# Reading a minibinder interface, edit by edit

The target is a bacterial FMN-binding domain-containing protein.

Target sequence: MAHLRMLILLALAFPAWGADQEAEITRFLGETFGKPPAAETLWLAGDLQPAVRGILEHDYPAARVRYWRAGTRSAWVLNEIGKEMPITVGIVIKDGVIERVKVLVYRESRGWEVKSPVFTAQFSGAKLNSGKKLDKQIDGISGATLSVRALNRLTRLALLLDRHANTGGKP

Starting minibinder sequence: MGKMSMEEFNSFYPSWVKQLREMYKAGNLSEKEFTKFVERKNEETGLEMPEKAEQILFGAYKKIVQ

Structure prediction before any mutation:
């Protein structure tokens, strides 16, 4: 009950992010594109749902996500529960390969090491294989297992969604 | 903007699906037009559709255009 209500509230509160969150998203998009393109919408429904569930082991708590695309570069702002609170992560993909990962909002007292550029740089160059796993190993962080899992899930999710958006919705 | 209840959504649903079908027959129902439709209904009602309602309506849209 409490976990479901929190997930629902966080998904429903997505448009009502605080000023710090909005500033981080704006900064991330500016760093990525200079002048960001108009947001686009990807619906997380129908044929895409089993693949999303396969990666997250739960539904994404929104029916659609926004993304930004300029040529073969796309940016995704996604959320996943770490231990008890969502981690908000920005992910840049170019030509189907992770270019950059940035933790935009971290809401817990432990596991903050996943924000380190040394850690997040490990994802650069990763692609999604046929089993929907990253094609390179990510060294974990002792004491931050759930936060590392969240970033692993969200990077795999972003790669899946980018592929789907590139194929006009065909798997 | 207040949040639409599932009961309110269910009351709108038959009419909204009919409108989507008419848009399809007129050749005016792409995924972008469906997204605009959802946003228009939120504005018209003054209520934001909950996630579940958006999923159900998108499912109806997909059945219409298949």
């Amino acid at each position: 009950m409490a976990h479901l209500r929190m997930l629902i509230l966080l998904a429903l509160a997505f448009p009502a992010w605080g000023a710090d969150q909005e500033a981080e998203i704006t900064r991330f998009l500016g760093e990525t594109f200079g002048k960001p393109p108009a947001a686009e919408t990807l619906w997380l429904a129908g044929d895409l749902q089993p693949a999303v569930r396969g990666i997250l082991e739960h539904d994404y708590p929104a029916a659609r996500v926004r993304y930004w695309r300029a040529g073969t570069r796309s940016a995704w702002v996604l959320n996943e529960i770490g231990k008890e609170m969502p981690i908000t992560v920005g992910i840049v993909i170019k030509d189907g390969v992770i270019e950059r990962v940035k933790v935009l909002v971290y809401r817990e007292s432990r596991g903050w090491e996943v924000k380190s550029p040394v850690f997040t740089a490990q994802f650069s160059g990763a692609k999604l294989n046929s089993g929907k796993k990253l094609d390179k190993q990510i060294d974990g962080i002792s004491g931050a297992t759930l936060s590392v899992r969240a970033l692993n899930r969200l990077t795999r999710l972003a790669l899946l969604l980018d592929r789907h958006a590139n194929t006009g919705g065909k798997p | 903007m207040g949040k639409m209840s599932m009961e309110e959504f269910n009351s709108f649903y038959p009419s909204w699906v009919k409108q989507l079908r008419e848009m399809y027959k007129a050749g005016n129902l792409s995924e972008k037009e469906f997204t605009k439709f959802v946003e228009r209904k939120n504005e018209e009602t003054g209520l934001e559709m909950p996630e579940k309602a958006e999923q159900i309506l998108f499912g109806a849209y997909k059945k219409i255009v298949q």

All structures and binding effects described here come from computation, not measurement.

## Helix 2 and the N-terminal loop

Round 1. Phe34, in the binder's helix 2, rests against the target's Trp43. What does changing Phe34 to Met do?

Prediction: Predicted binding is weaker, so the starting design remains the baseline, the best design so far and the one each edit is made on. The variant cannot be placed reliably on the target, which leaves the loss unexplained.

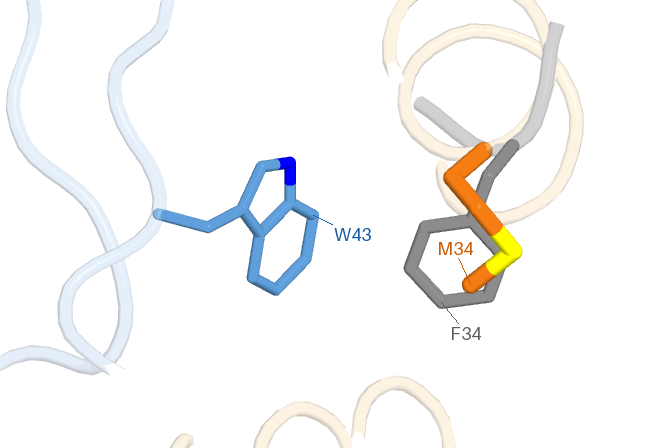
Phe34 to Met beside target Trp43, with the old side chain in gray, the new one in orange and the target residue in blue. Each close-up shows one of several predicted models, with close polar atoms joined by dashes; some don't hold up in repeat predictions, and the text doesn't count them.

Round 2. Also in helix 2, Thr35 touches target Thr41 and hydrogen-bonds to Trp43, while Glu39 forms a salt bridge with target Arg64. What if Thr35 to Ala and Glu39 to Arg are made together?

Prediction: The predicted effect is negative, and neither edit is kept. No dependable pose emerges. Alanine lacks threonine's hydroxyl and arginine reverses the charge facing Arg64, so either could be responsible.

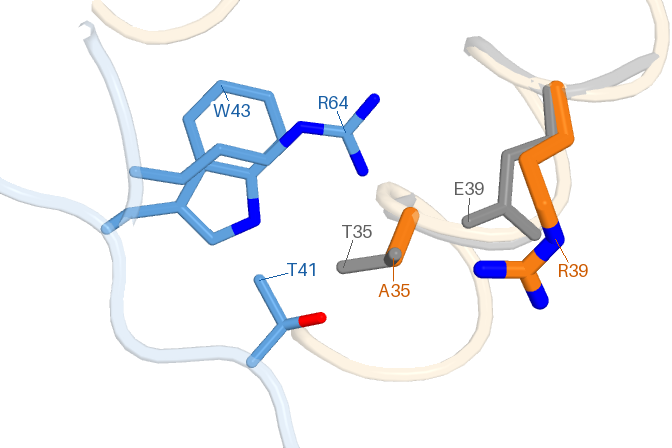
Thr35 to Ala and Glu39 to Arg, with target Thr41, Trp43 and Arg64.

Round 3. Lys3 lies in the binder's N-terminal loop and makes no lasting contact with the target. Does Lys3 to Ile matter?

Prediction: Predicted binding is essentially unchanged, and Lys3 stays. Isoleucine finds no regular partner either, which suggests that the position lies outside the interface.

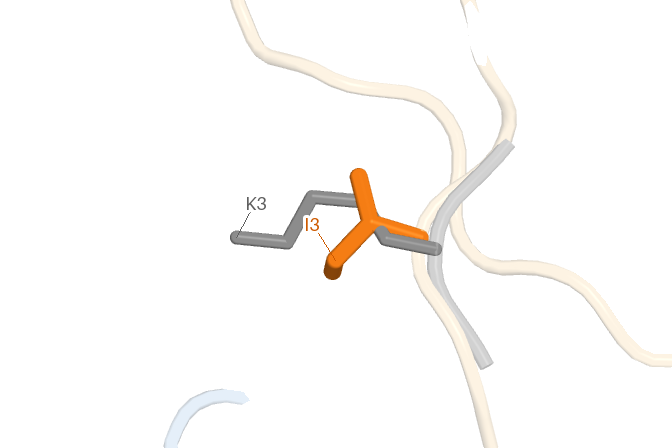
Lys3 to Ile, with no target residue near enough to be drawn.

## Around target Ala63 and Trp43

Round 4. Gln55, in the binder's helix 3, lies against Ala63 in a target loop. How does Gln55 to Leu fare?

Prediction: Predicted affinity rises, and Leu55 joins the baseline. Leucine touches the same alanine. Its hydrocarbon side chain is probably a better neighbor for a methyl group than glutamine's amide, which is costly to withdraw from water.

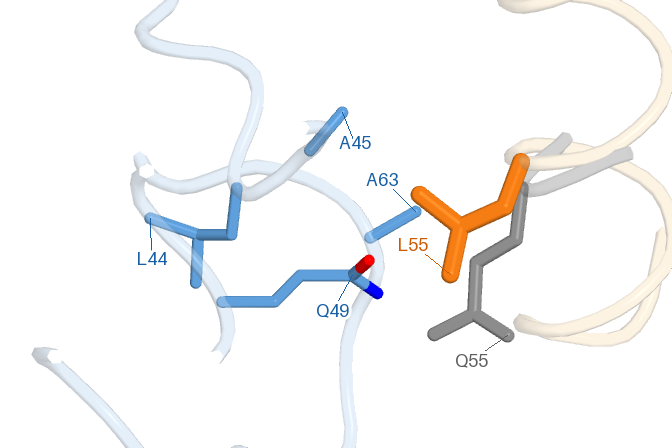
Gln55 to Leu among target Leu44, Ala45, Gln49 and Ala63.

Round 5. In helix 2, the binder's Glu31 leans on target Trp43. What follows from Glu31 to Gly?

Prediction: The edit is predicted to be very damaging and is dropped. There is no reliable pose to inspect, but glycine offers the tryptophan no side chain and tends to loosen helices, and both could contribute.

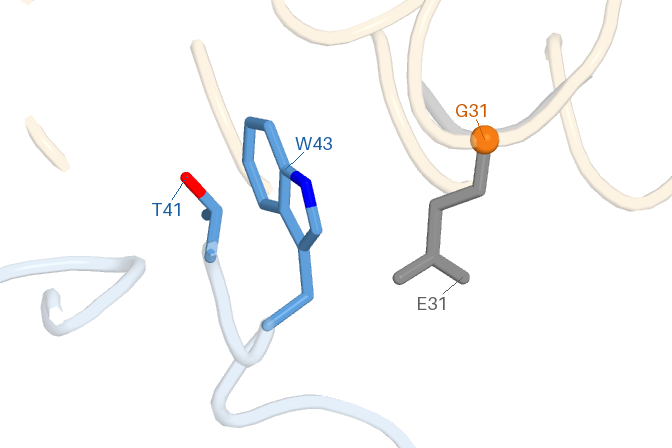
Glu31 to Gly near target Thr41 and Trp43.

Round 6. Suppose the same neighbor of Trp43 becomes aromatic. What does Glu31 to Tyr do?

Prediction: Predicted affinity falls steeply, so Glu31 remains. The binder's placement is again uncertain. A rigid ring may fit poorly where glutamate's slender, flexible chain lay.

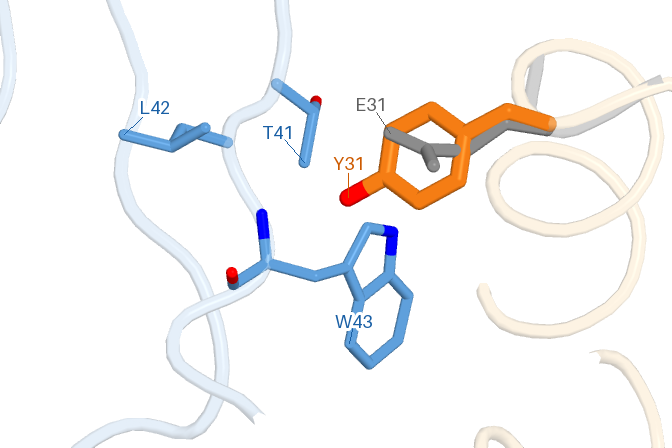
Glu31 to Tyr alongside target Thr41, Leu42 and Trp43.

Round 7. Val38, two turns farther along the binder's helix 2, also touches target Trp43. What is the effect of Val38 to Phe?

Prediction: Predicted binding is greatly reduced, and Val38 is retained. No trustworthy pose is found. Crowding is a plausible cause, since several binder side chains already surround this tryptophan and phenylalanine needs much more room than valine.

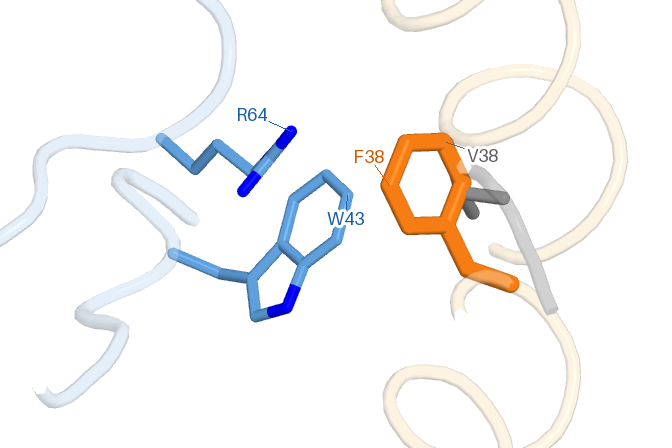
Val38 to Phe, with target Trp43 and Arg64.

Round 8. The binder's Thr35 contacts target Thr41 and hydrogen-bonds to Trp43. How does the single edit Thr35 to Ile turn out?

Prediction: The predicted effect is strongly negative, and the baseline stands. The variant has no well-defined placement. Isoleucine branches like threonine but, like the alanine of round 2, lacks a hydroxyl, so losing the hydrogen bond is a likely cause.

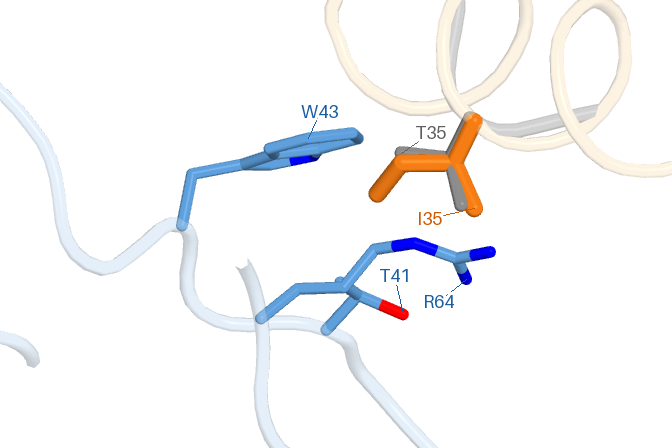
Thr35 to Ile, shown with target Thr41, Trp43 and Arg64.

## The target's Pro61 to Ala63 loop and nearby strands

Round 9. Glu51, in the binder's helix 3, sits against target Pro61 and Ala62 in the current baseline. What comes of Glu51 to Pro?

Prediction: Predicted binding is much stronger, and Pro51 is carried forward with Leu55. Proline touches the same target residues, while the binder's Glu54 gains a contact with Ala63. Replacing a charge with a nonpolar side chain probably suits this nonpolar loop. Proline's backbone rigidity may also play a part, though the contacts cannot show that.

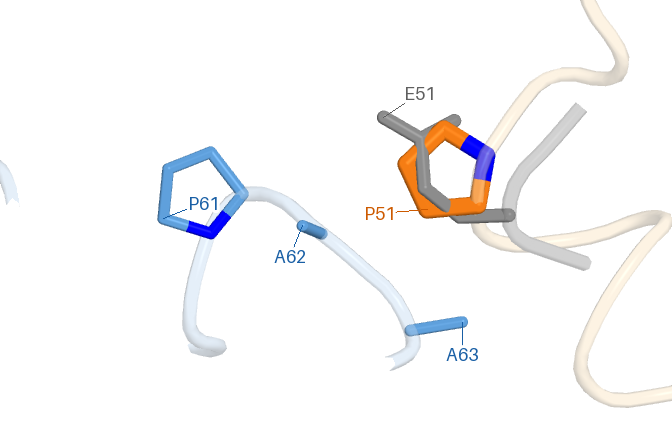
Glu51 to Pro beside target Pro61, Ala62 and Ala63.

Round 10. The binder's Glu39 still forms its salt bridge from helix 2 to target Arg64. What does Glu39 to Arg do on its own?

Prediction: Predicted affinity falls sharply, and the edit is discarded. Arg39 puts a positive charge close to Arg64. Turning attraction into repulsion is the likely cause, and a new contact between the binder's Pro51 and target Ala63 does not make up for it.

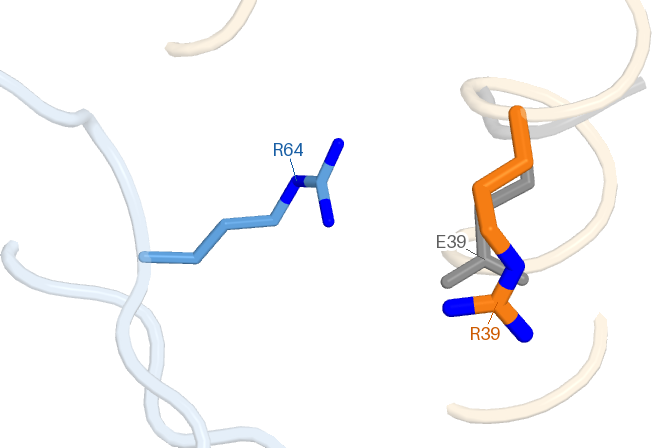
Glu39 to Arg next to target Arg64.

Round 11. Back in helix 2, the binder's Phe34 lies against target Trp43. What about Phe34 to Ile?

Prediction: The edit is predicted to be tolerated, with no clear gain, so Phe34 stays. Ile34 has no persistent target contact, while the binder's Pro51 picks up Ala63. An aromatic ring therefore seems dispensable here, although the contacts do not explain why isoleucine is accepted when methionine, on an earlier baseline, is not.

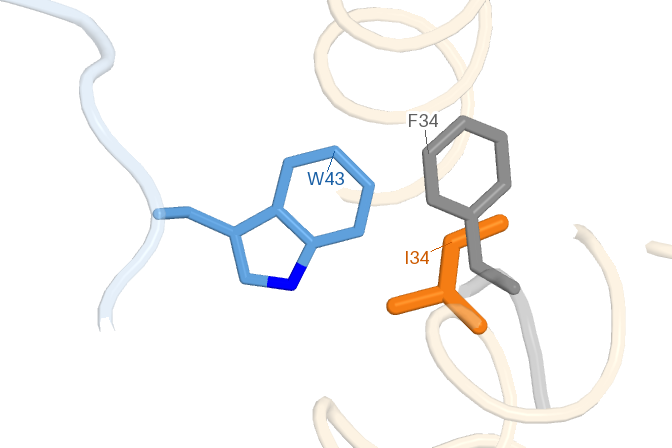
Phe34 to Ile, with target Trp43.

Round 12. In the present baseline, Leu55 of helix 3 reaches both Ala45 and Ala63 of the target. How does the design respond to Leu55 to Trp?

Prediction: Predicted binding is far weaker, and leucine is kept. Trp55 touches Ala63 but not Ala45, and the binder's Glu54 loses its own contact with Ala63. Together with round 4, this suggests a site suited to a nonpolar side chain of moderate size.

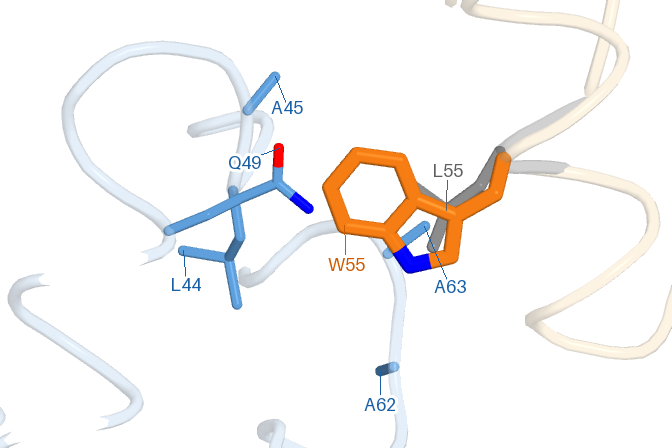
Leu55 to Trp among target Leu44, Ala45, Gln49, Ala62 and Ala63.

Round 13. The binder's Glu31 continues to rest on target Trp43. What happens with Glu31 to Phe?

Prediction: The predicted effect is large and negative, leaving the baseline as it is. Phe31 touches Trp43 and Ala45, and the binder's Leu55 gains Pro61 and Ala62. However, binder Thr35 leaves Thr41 and trades its hydrogen bond to Trp43 for simple packing, while binder Glu54 comes away from Trp43. The ring seems to add contacts at the expense of more valuable ones.

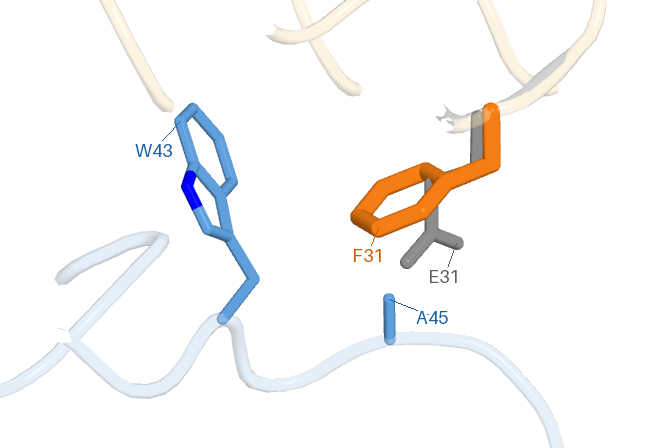
Glu31 to Phe near target Trp43 and Ala45.

## Around target Arg64 and Ala45

Round 14. Asn42, in the binder's helix 2, only grazes target Arg64. What does Asn42 to Glu bring?

Prediction: Predicted binding is reduced, so Asn42 remains. The binder shifts on the target, and Glu42 merely brushes Leu9 and Arg64 without forming a salt bridge. Placing an acid near an arginine is apparently not enough, though such faint contacts do not account for the loss.

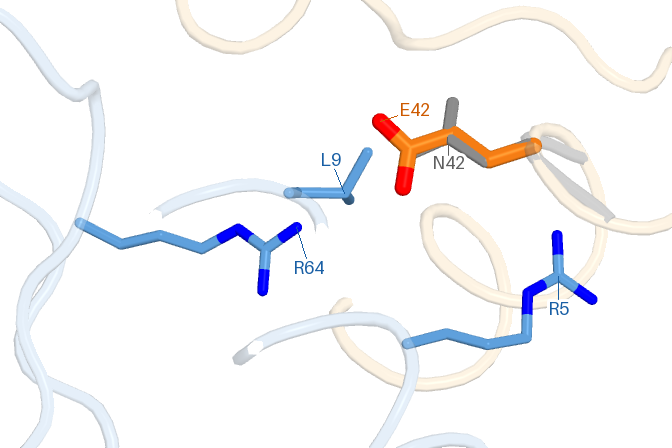
Asn42 to Glu, with target Arg5, Leu9 and Arg64.

Round 15. The binder's Glu39 pairs with target Arg64, and its Phe58, in helix 3, lies against target Trp43 and Ala45. What results from combining Glu39 to Asp with Phe58 to Tyr?

Prediction: Predicted binding is improved, and both edits enter the baseline. Asp39 keeps the salt bridge and Tyr58 keeps phenylalanine's partners, while the binder's Glu54 loses contact with Ala63. The shorter acid may hold the bridge with less flexibility, or tyrosine's hydroxyl may suit a partly exposed site. Neither edit is tested alone, so neither can take the credit.

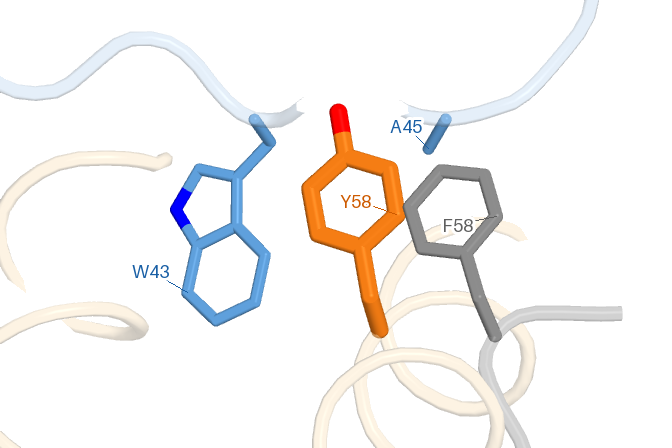
Phe58 to Tyr beside target Trp43 and Ala45.

Round 16. Glu54, in the binder's helix 3, both touches target Trp43 and forms a salt bridge with Arg64. How does Glu54 to Leu compare?

Prediction: This edit is predicted to be highly damaging and is left out. Leu54 contacts Trp43 and Ala63 but cannot pair with the arginine. Nonpolar packing appears to be a poor substitute for the charge at this position.

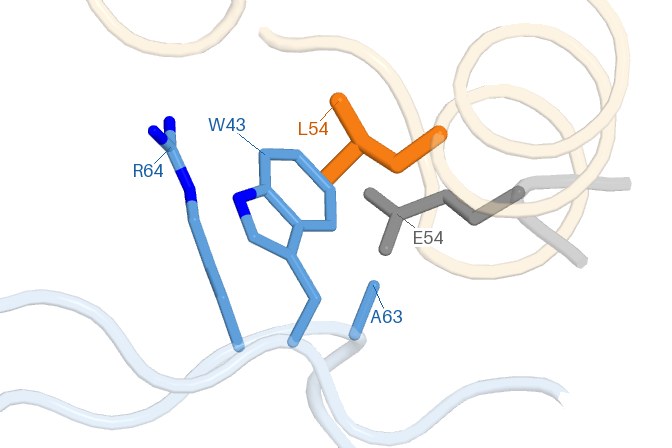
Glu54 to Leu among target Trp43, Ala63 and Arg64.

## The rim of the interface and beyond

Round 17. Glu31 of helix 2 still adjoins the target's Trp43. What does Glu31 to Trp do?

Prediction: Predicted affinity falls a long way, and Glu31 stays. Trp31 lies against target Glu40 and Thr41 instead of Trp43. Glycine and all the aromatic replacements fare badly, so glutamate's shape, charge or helix preference may matter, but these variants cannot tell us which.

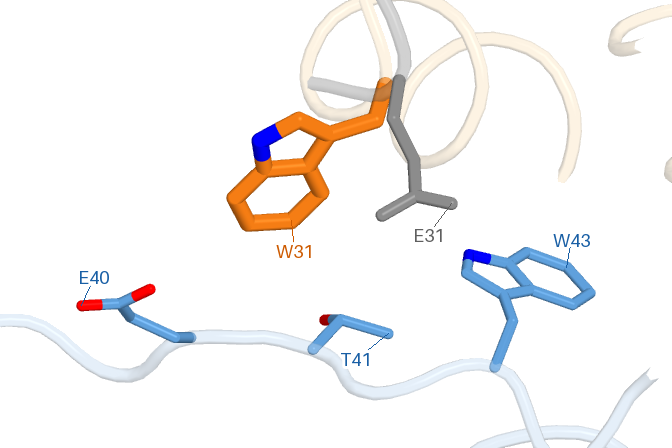
Glu31 to Trp, with target Glu40, Thr41 and Trp43.

Round 18. The binder's Pro51 now touches only Ala62 of the target loop. What is the effect of Pro51 to Trp?

Prediction: Predicted binding is about the same, so the baseline keeps Pro51. The binder changes position, Trp51 spreads across target Asp59, Pro61 and Ala62, and binder Glu54 regains Ala63. Since such different residues do similarly well, the gain in round 9 may owe more to replacing glutamate than to anything unique to proline.

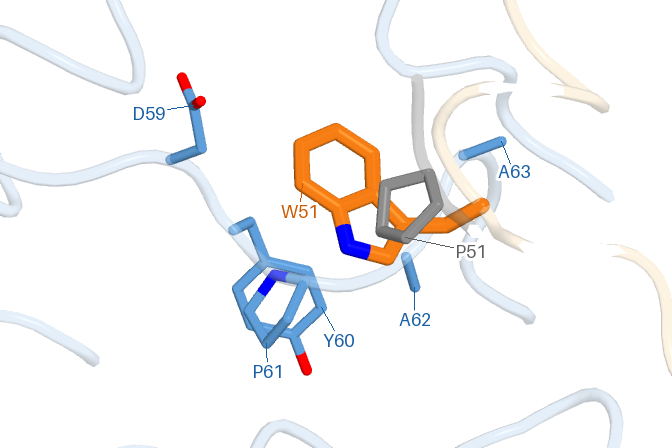
Pro51 to Trp along target Asp59, Tyr60, Pro61, Ala62 and Ala63.

Round 19. Met1 begins the binder's N-terminal loop and has no consistent partner on the target. What does Met1 to Gln change?

Prediction: The predicted effect is roughly neutral, and Met1 is retained. Gln1 makes no lasting contact either, although the binder's Glu54 touches Ala63 again. As in round 3, this loop seems to contribute little.

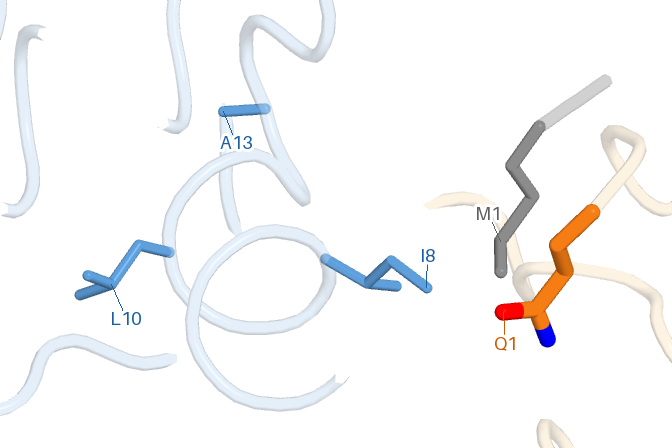
Met1 to Gln, shown with target Ile8, Leu10 and Ala13.

## The whole interface

The best design overall carries Glu39 to Asp, Glu51 to Pro, Gln55 to Leu and Phe58 to Tyr. Its predicted binding is much stronger than that of the starting design, and its interface is modelled with confidence.

Final minibinder sequence: MGKMSMEEFNSFYPSWVKQLREMYKAGNLSEKEFTKFVDRKNEETGLEMPPKAELILYGAYKKIVQ

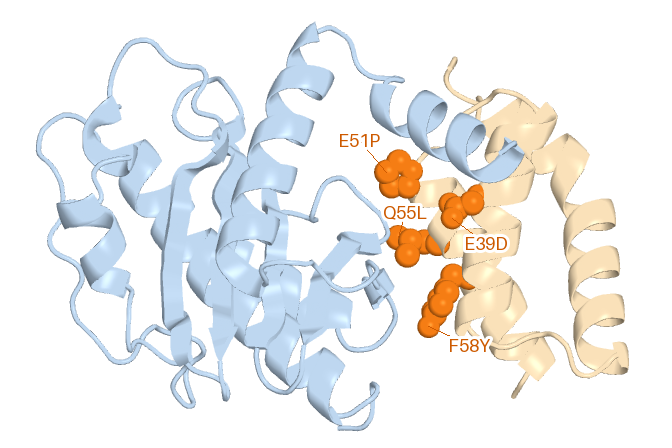
The final complex, with the target in pale blue, the binder in pale orange and side chains that differ from the start as orange spheres.

The predictions favor a binder that surrounds target Trp43 with closely fitted side chains: Glu31, a hydrogen-bonding Thr35 and a compact Val38 from helix 2, with Glu54 and an aromatic residue at 58 from helix 3. Binder position 34 accepts Phe or Ile, whereas Met is disfavored.

For target Arg64, they favor acids at binder positions 39 and 54, with either Asp or Glu able to form the bridge from 39. Against the target's nonpolar Pro61 to Ala63 loop and Ala45, they favor Pro or Trp at binder position 51 and the medium-sized Leu at 55.

The binder edits predicted to be worth avoiding are glycine or an aromatic ring at 31, loss of the hydroxyl at 35, bulky rings at 38 or 55, a positive charge at 39, an extra acid at 42 and loss of the acid at 54.